A surface built from helices poses a mixed chemical problem for a binder: exposed methionines, leucines and aromatic rings must be covered by side chains of complementary shape, while the polar and charged groups among them need either a partner or access to water. The surface considered here belongs to an acyl-CoA dehydrogenase family protein from Bradyrhizobium sp., and the binder is an 87-residue minibinder of four helices.

Target sequence: MLSELRQEFAATAAQHDADGSFPFANFKRLAEARLLALTVPKRFGGLGGGISEAARLVAAVGAGEASTGLVLQMNCMMQYLLGRRQPPEQIMH

Starting binder sequence: MLLEEYLELLGTDPNREAARATRKLLRVVRENGGRRRAAEKVAKVAMDIFFKILKKYFGDPSEEEIEDFEDFGRLMVRVLEDIVRNR

Predicted structure:
């Protein structure tokens, strides 16, 4: 799966670099695979992944399209940090 | 969180700011051959930018969150090195 994501995201990377567009399709693909919630705790419907799991996903995705990879890292970081706060159940709603 | 709501969040100003900053900074690392010292310098700048974006939209972090943020900064150095080296 990770090599497929890398190749898929690489296909449009030059276009996004040229026109400055945000790669919405890449994030739709990640959402369909539930990877946008990688570091969200399982009690909130996420995969409960940690920093190591985030690193593997971000490196593969970023090798395909770098801005998707690093925005994904920002989101993984935000979700991991917010999930560690005293959680009202509504934090991710 | 619904998929449509999450995609709208990703299209907001903080994520667009992060994407633009990241593309510029990644170019700097690539121009320096993916060397660890260049990746470290760029990662510090990128994490500072990400920190300012998070603070602007989500409030000040705790001391524990700052430590986790620094862990993610070290991760970003590794990711930048890997992206450039794996071309």
């Amino acid at each position: 799966m990770l090599s497929e994501l890398r190749q898929e995201f690489a296909a449009t990377a030059a276009q996004h670099d040229a026109d400055g567009s945000f790669p919405f399709a890449n994030f739709k693909r990640l959402a369909e695979a539930r990877l946008l919630a990688l570091t969200v705790p399982k009690r909130f419907g996420g995969l409960g992944g940690g920093i190591s799991e985030a690193a593997r996903l971000v490196a593969a995705v970023g090798a395909g399209e770098a801005s998707t990879g690093l925005v994904l890292q920002m989101n993984c970081m935000m979700q991991y940090l917010l999930g560690r706060r005293q959680p009202p159940e509504q934090i991710m709603h | 969180m619904l998929l449509e709501e999450y995609l709208e969040l990703l299209g907001t100003d903080p994520n667009r700011e992060a994407a633009r900053a990241t593309r510029k900074l990644l170019r700097v690392v690539r121009e320096n051959g993916g060397r660890r010292r260049a990746a470290e310098k760029v990662a510090k700048v990128a994490m500072d930018i990400f920190f300012k974006i998070l603070k602007k939209y989500f409030g000040d972090p705790s001391e524990e969150e700052i430590e986790d943020f620094e862990d993610f900064g070290r991760l970003m150095v590794r990711v930048l090195e890997d992206i450039v080296r794996n071309r």

All structures are modelled, so every effect on binding is a prediction rather than a measurement. Each step makes one or more replacements in the baseline, the best binder so far.

The first step combines L54Y, F58Y and E64K, and the variant is predicted to bind about as well as the baseline. Binder L54 lies against target M77 and M78, and binder F58 against M78. Both tyrosines reach target L82 and hydrogen-bond with R85, the second through the backbone, but the lysine gives up the salt bridge from binder E64 to target R84. Gains and losses may cancel, and the starting design is retained.

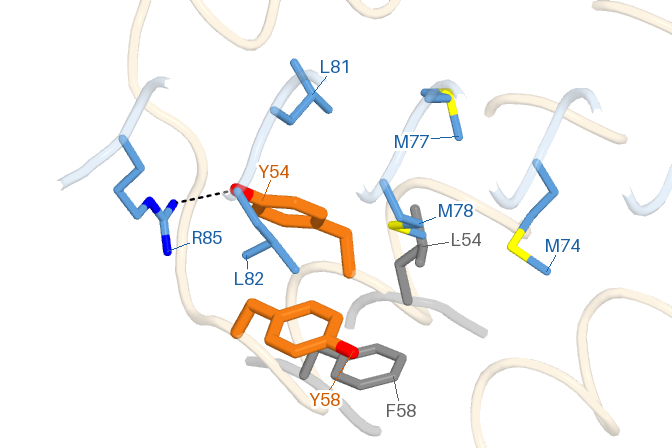
L54Y and F58Y beside target M78, L81, L82 and R85, with old side chains in gray, new ones in orange and target residues in blue. These views use one predicted model apiece and draw its polar contacts as dashes; some don't hold up in repeat predictions, and the text doesn't count them.

Upon L26I and F72W, the complex is predicted to form about as readily, and neither replacement is kept. In the baseline, binder L26 touches target A66, while binder F72 sits among target I51, C76, M77 and Y80. The variant cannot be placed reliably on the target, so contacts do not explain the tie.

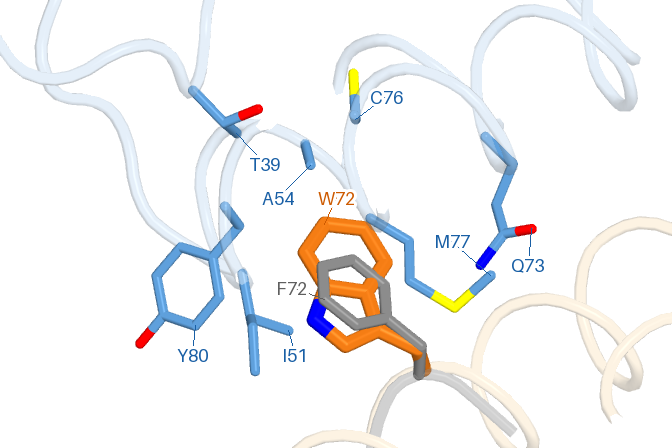
F72W among target I51, A54, Q73, C76, M77 and Y80.

With D68S, the modelled association seems to deteriorate. Binder D68, on helix 4, forms a salt bridge with target R84. The variant's position is uncertain, but a neutral serine cannot pair with arginine by charge, which is the likely cost.

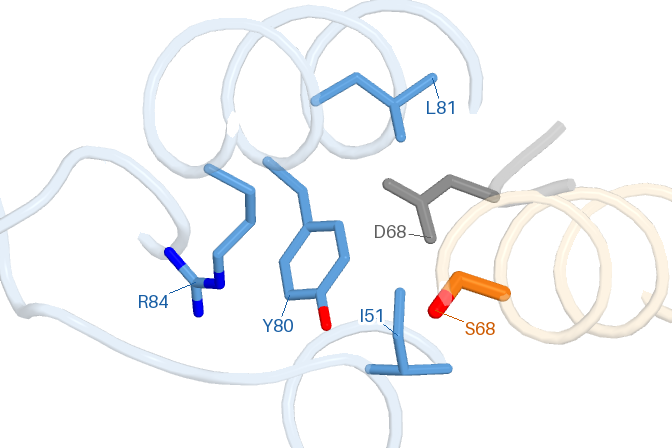
D68S near target Y80, L81 and R84.

Versus the baseline, E65R is predicted to bind worse. Binder E65 rests against target L81 and forms a salt bridge with R85. No dependable arrangement emerges for the variant, although reversing the charge plausibly turns attraction into repulsion.

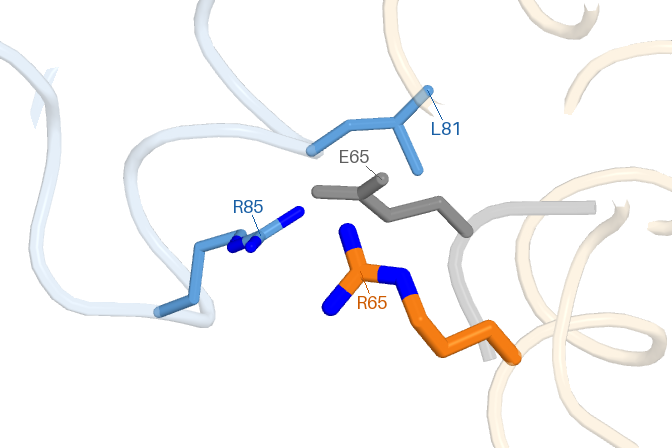
E65R beside target L81 and R85.

Upon A19S and F72N, the complex is expected to form less readily. Binder A19 only grazes target S67 and V71, whereas binder F72 is surrounded by largely nonpolar side chains. Exchanging that ring for a small amide is the more obvious liability, but the replacements are not separated and their new contacts are unresolved.

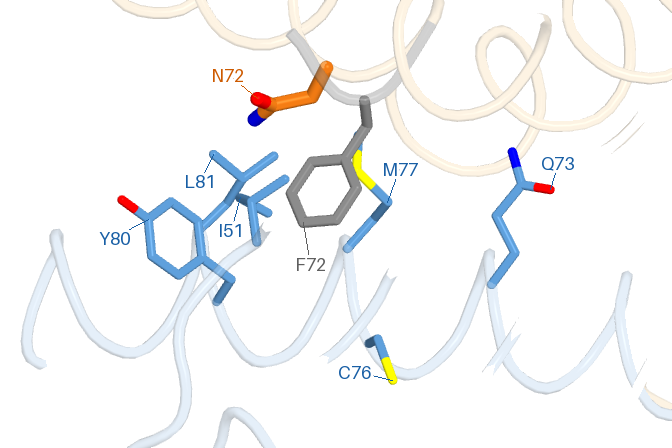
F72N among target I51, C76, M77 and Y80.

With I83R, the predicted association seems to weaken. Binder I83 lies over target G62, where the lack of a side chain lets helices approach closely. A long, charged arginine may suit this spot poorly, though the variant yields no trustworthy geometry to confirm it.

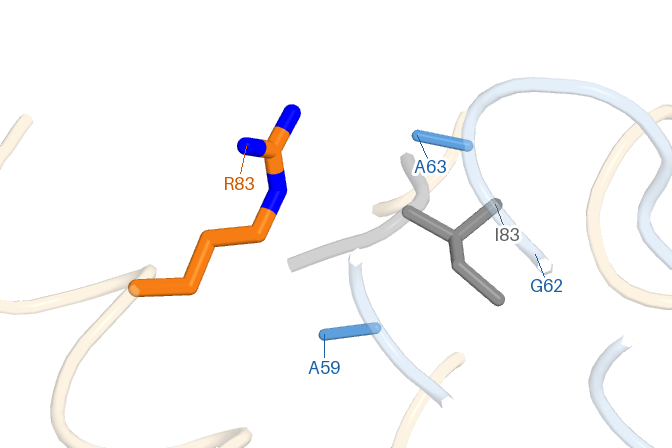
I83R near target A59, G62 and A63, with the variant laid onto the earlier design's pose.

Relative to the baseline, the combination of L3W, R16W and A19T is predicted to bind worse. Binder L3 contacts target A31, while binder R16 skims target F22 and F24, and binder A19 skims S67 and V71. Where the new side chains settle is unclear, and the loss cannot be assigned to any one of them.

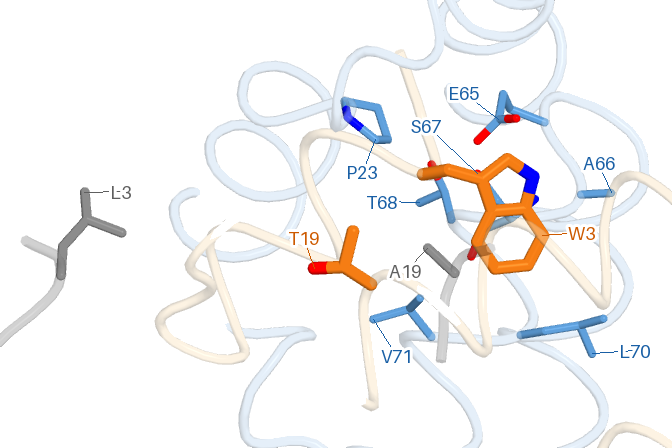
L3W and A19T with target P23, S67, L70 and V71, the variant superimposed on the earlier design's pose.

Upon L54V, D71N and F72A, the modelled complex forms less readily. The valine shortens a side chain that meets target M77 and M78, the asparagine neutralizes one beside target I51, and the alanine removes the ring next to target M77 and Y80. Lost nonpolar packing is a reasonable inference, although the variant has no well-defined placement. The starting design is still the baseline.

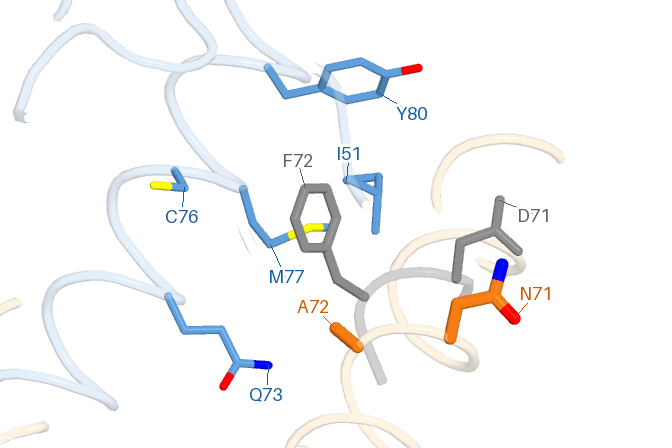
F72A and D71N near target I51, Q73, M77 and Y80.

With A19Y, F58L and P61L, the computed association seems to improve. Where alanine scarcely reached the target, binder Y19 spreads across target S21, F22, P23 and S67. Binder L58 trades the phenylalanine's contact with target M78 for L81, L82 and a backbone hydrogen bond to R85, while position 61 still only brushes R85. Elsewhere, binder R23 gains a hydrogen bond to the backbone of target D17, and binder L3 leaves target A31. The tyrosine's coverage of the target loop is an attractive explanation, but it is not tested alone. All three replacements enter the baseline.

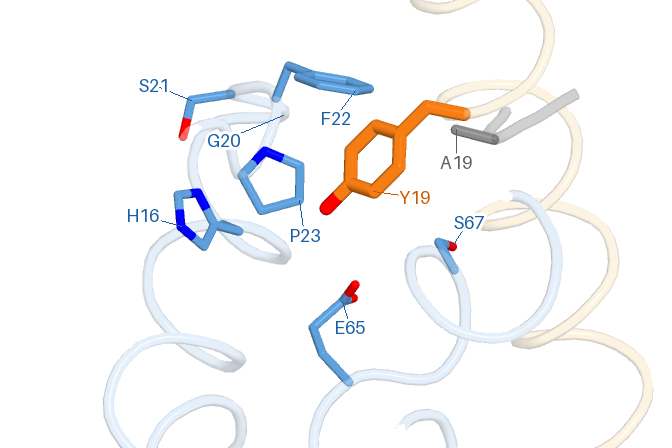
A19Y beside target G20, S21, F22, P23 and S67.

Versus this new baseline, I53V is predicted to bind about equally well. Isoleucine and valine both touch target M74 from binder helix 3, suggesting that the extra methyl group matters little. The isoleucine stays.

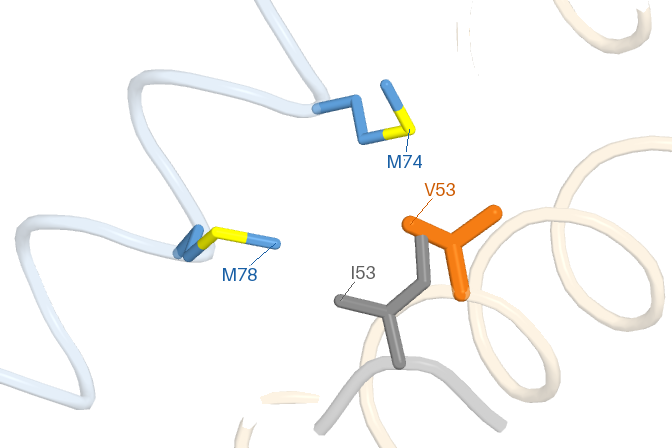
I53V next to target M74 and M78.

Upon M76L and D82F, the complex is predicted to form far more readily. Binder M76 touches target Q73 in the baseline, and leucine keeps that contact while also reaching target L70. Binder D82 has no stable partner, whereas phenylalanine lies against target A59. Binder L54 and L58 also pick up target M74 and M78, respectively. Broader nonpolar coverage by helix 4 probably underlies the gain, though the share of each replacement is unknown. Both are carried forward.

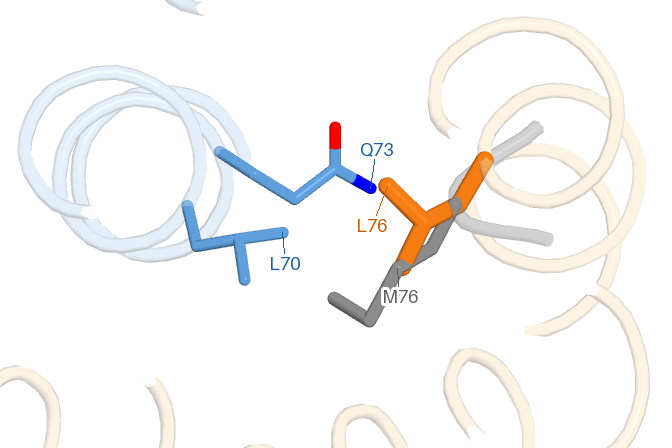
M76L beside target L70 and Q73.

With M1W and Y19W, the modelled association seems to deteriorate sharply. Binder position 1 makes no lasting contact as either residue. Binder W19 covers the same target residues as the tyrosine, G20 through P23, S67 and V71, but lacks its hydrogen bond to the backbone of target S21. Binder F50 and L58 also lose target Q73 and M78, respectively. The loop may favor tyrosine's size and hydroxyl group, although an effect of M1W cannot be excluded.

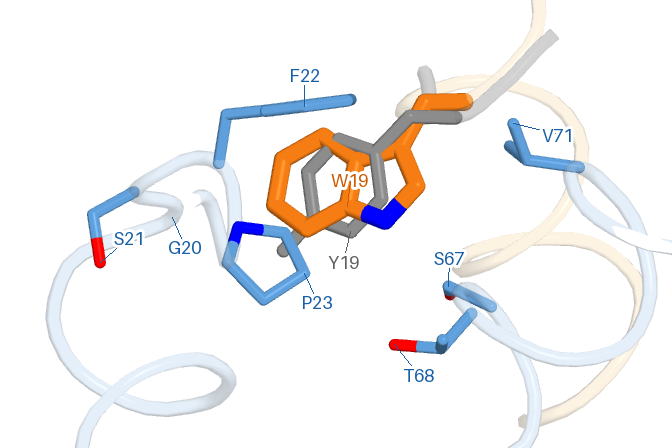
Y19W against target G20, S21, F22, P23, S67 and V71.

Compared with the baseline, N15K is predicted to bind better. Binder N15, on helix 2, touches only target V71. Lysine extends to target F22, F27, L36 and N75 as well, and hydrogen-bonds to N75. Its methylene chain probably serves as nonpolar packing while its amino group finds a polar partner. Binder Y6 also gains hydrogen bonds to the backbone of target Q79 and G83, although a salt bridge between binder R27 and target D17 is lost. N15K joins the baseline.

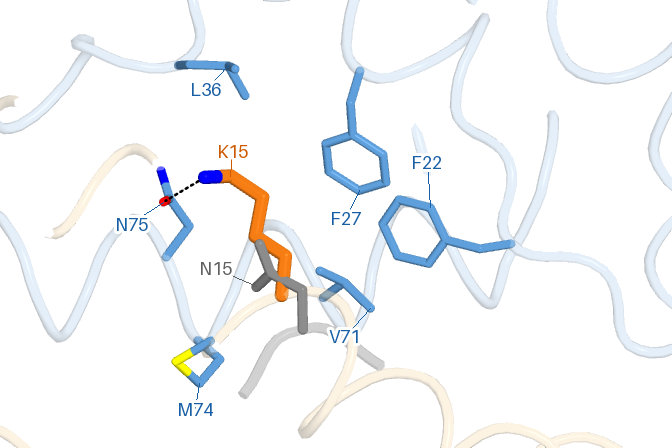
N15K among target F22, F27, L36, V71 and N75.

Upon I83F, the complex is expected to form far less readily. Binder I83 sits on target G62 and A63, while phenylalanine reaches target V58, A59, G62, A66 and L70. At the same time, binder Y6, L9 and K15 lose target F44, L82 and F27, respectively. The ring may therefore enlarge its own footprint at the expense of the fit elsewhere. Together with I83R, this suggests that the position tolerates larger side chains poorly.

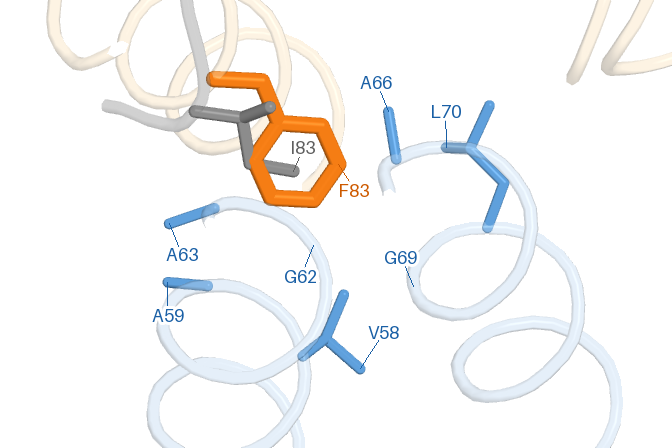
I83F near target V58, A59, G62, A63, A66 and L70.

With F72W alone, the predicted association seems to deteriorate greatly. Tryptophan retains the phenylalanine's contacts with target I51, M77 and Y80 and the backbone hydrogen bond to Q73, and it adds target A54 and C76. Binder Y6, however, loses target F44 and G83, perhaps because the larger ring alters how the binder sits. The earlier tie for F72W with L26I suggests that this cost depends on the surrounding sequence.

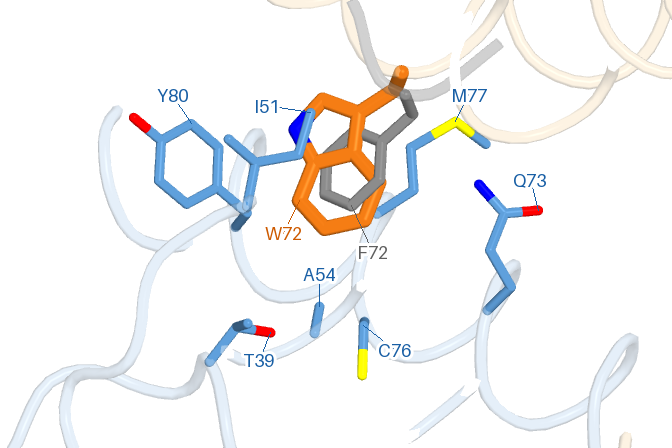
F72W surrounded by target I51, A54, C76, M77 and Y80.

Versus the baseline, A46I together with F72W and I83F is predicted to bind worse. Binder I46 reaches target M74, where alanine had no steady partner, and the larger rings again add contacts, binder W72 with target A54 and C76, and binder F83 with target V58, A66 and L70. The binder shifts on the target, and its Y6 loses target V40, F44 and the hydrogen bond to Q79. The penalty is milder than for either ring alone, but A46I is not isolated and cannot be credited with the difference.

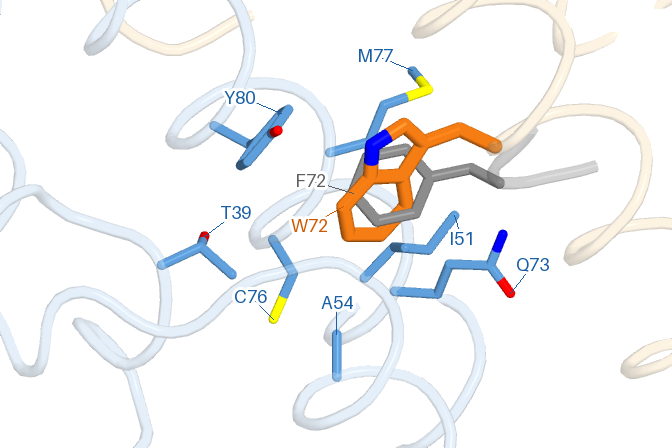
F72W with target I51, A54, Q73, C76, M77 and Y80.

Upon L26I alone, the modelled complex forms less readily. Binder L26 touches target A66, S67 and L70, and isoleucine loses S67. Binder Y6 also loses target V40, L82 and the hydrogen bond to Q79. Branching closer to the backbone may disturb the seating of helix 2 in this baseline, even though the replacement showed no net cost alongside F72W in the starting design.

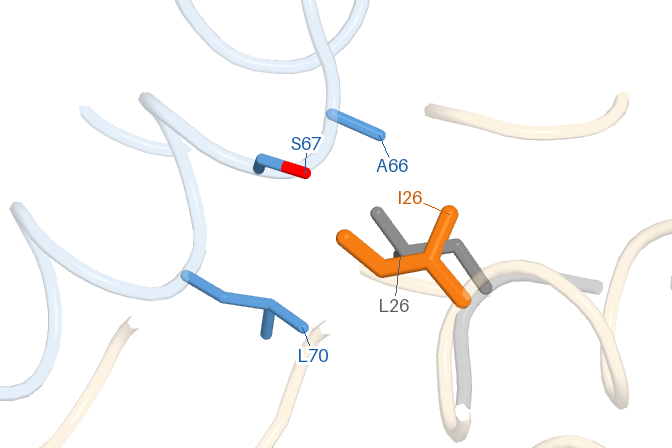
L26I beside target A66, S67 and L70.

The best design overall carries N15K, A19Y, F58L, P61L, M76L and D82F, and it is predicted to bind far better than the start, with a confidently modelled interface.

Final binder sequence: MLLEEYLELLGTDPKREAYRATRKLLRVVRENGGRRRAAEKVAKVAMDIFFKILKKYLGDLSEEEIEDFEDFGRLLVRVLEFIVRNR

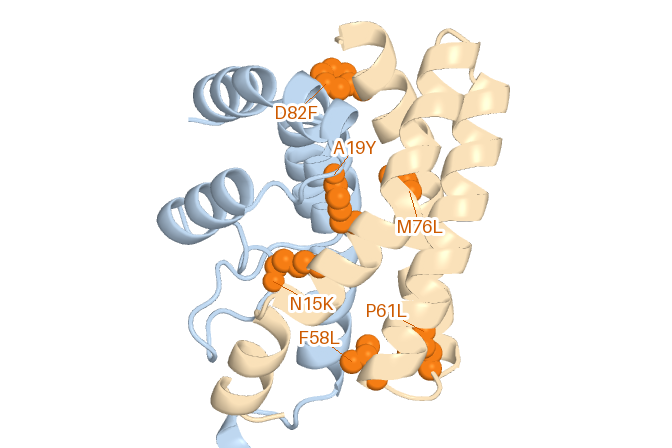
The whole final complex, with the target in pale blue, the binder in pale orange and the side chains that differ from the start as orange spheres.

For this target, the predictions favor a nonpolar core of closely matched size. On binder helix 4, this means phenylalanine at 72 against target I51, M77 and Y80, isoleucine at 83 over target G62 and A63, and the pair of leucine at 76 and phenylalanine at 82, against target Q73 and A59. From helix 3, binder F50, L54 and L58 cover the target's methionine-rich stretch. On helix 2, the predictions favor leucine at 26 and side chains that combine packing with a hydrogen bond: lysine at 15 toward target N75, and probably tyrosine at 19 toward the backbone of target S21. Acidic residues are preferred at binder 65 and 68, opposite target R85 and R84.

The predictions disfavor removing or reversing those charges, placing arginine or phenylalanine at 83, and placing tryptophan at 72 in the improved binder. On the weaker evidence of combined replacements, they also disfavor small or polar residues at 72 and tryptophan at 19. Added bulk appears most useful where a side chain falls short of the target, and is best avoided where the packing is already close, since new local contacts there can come with the loss of distant ones, such as those of binder Y6.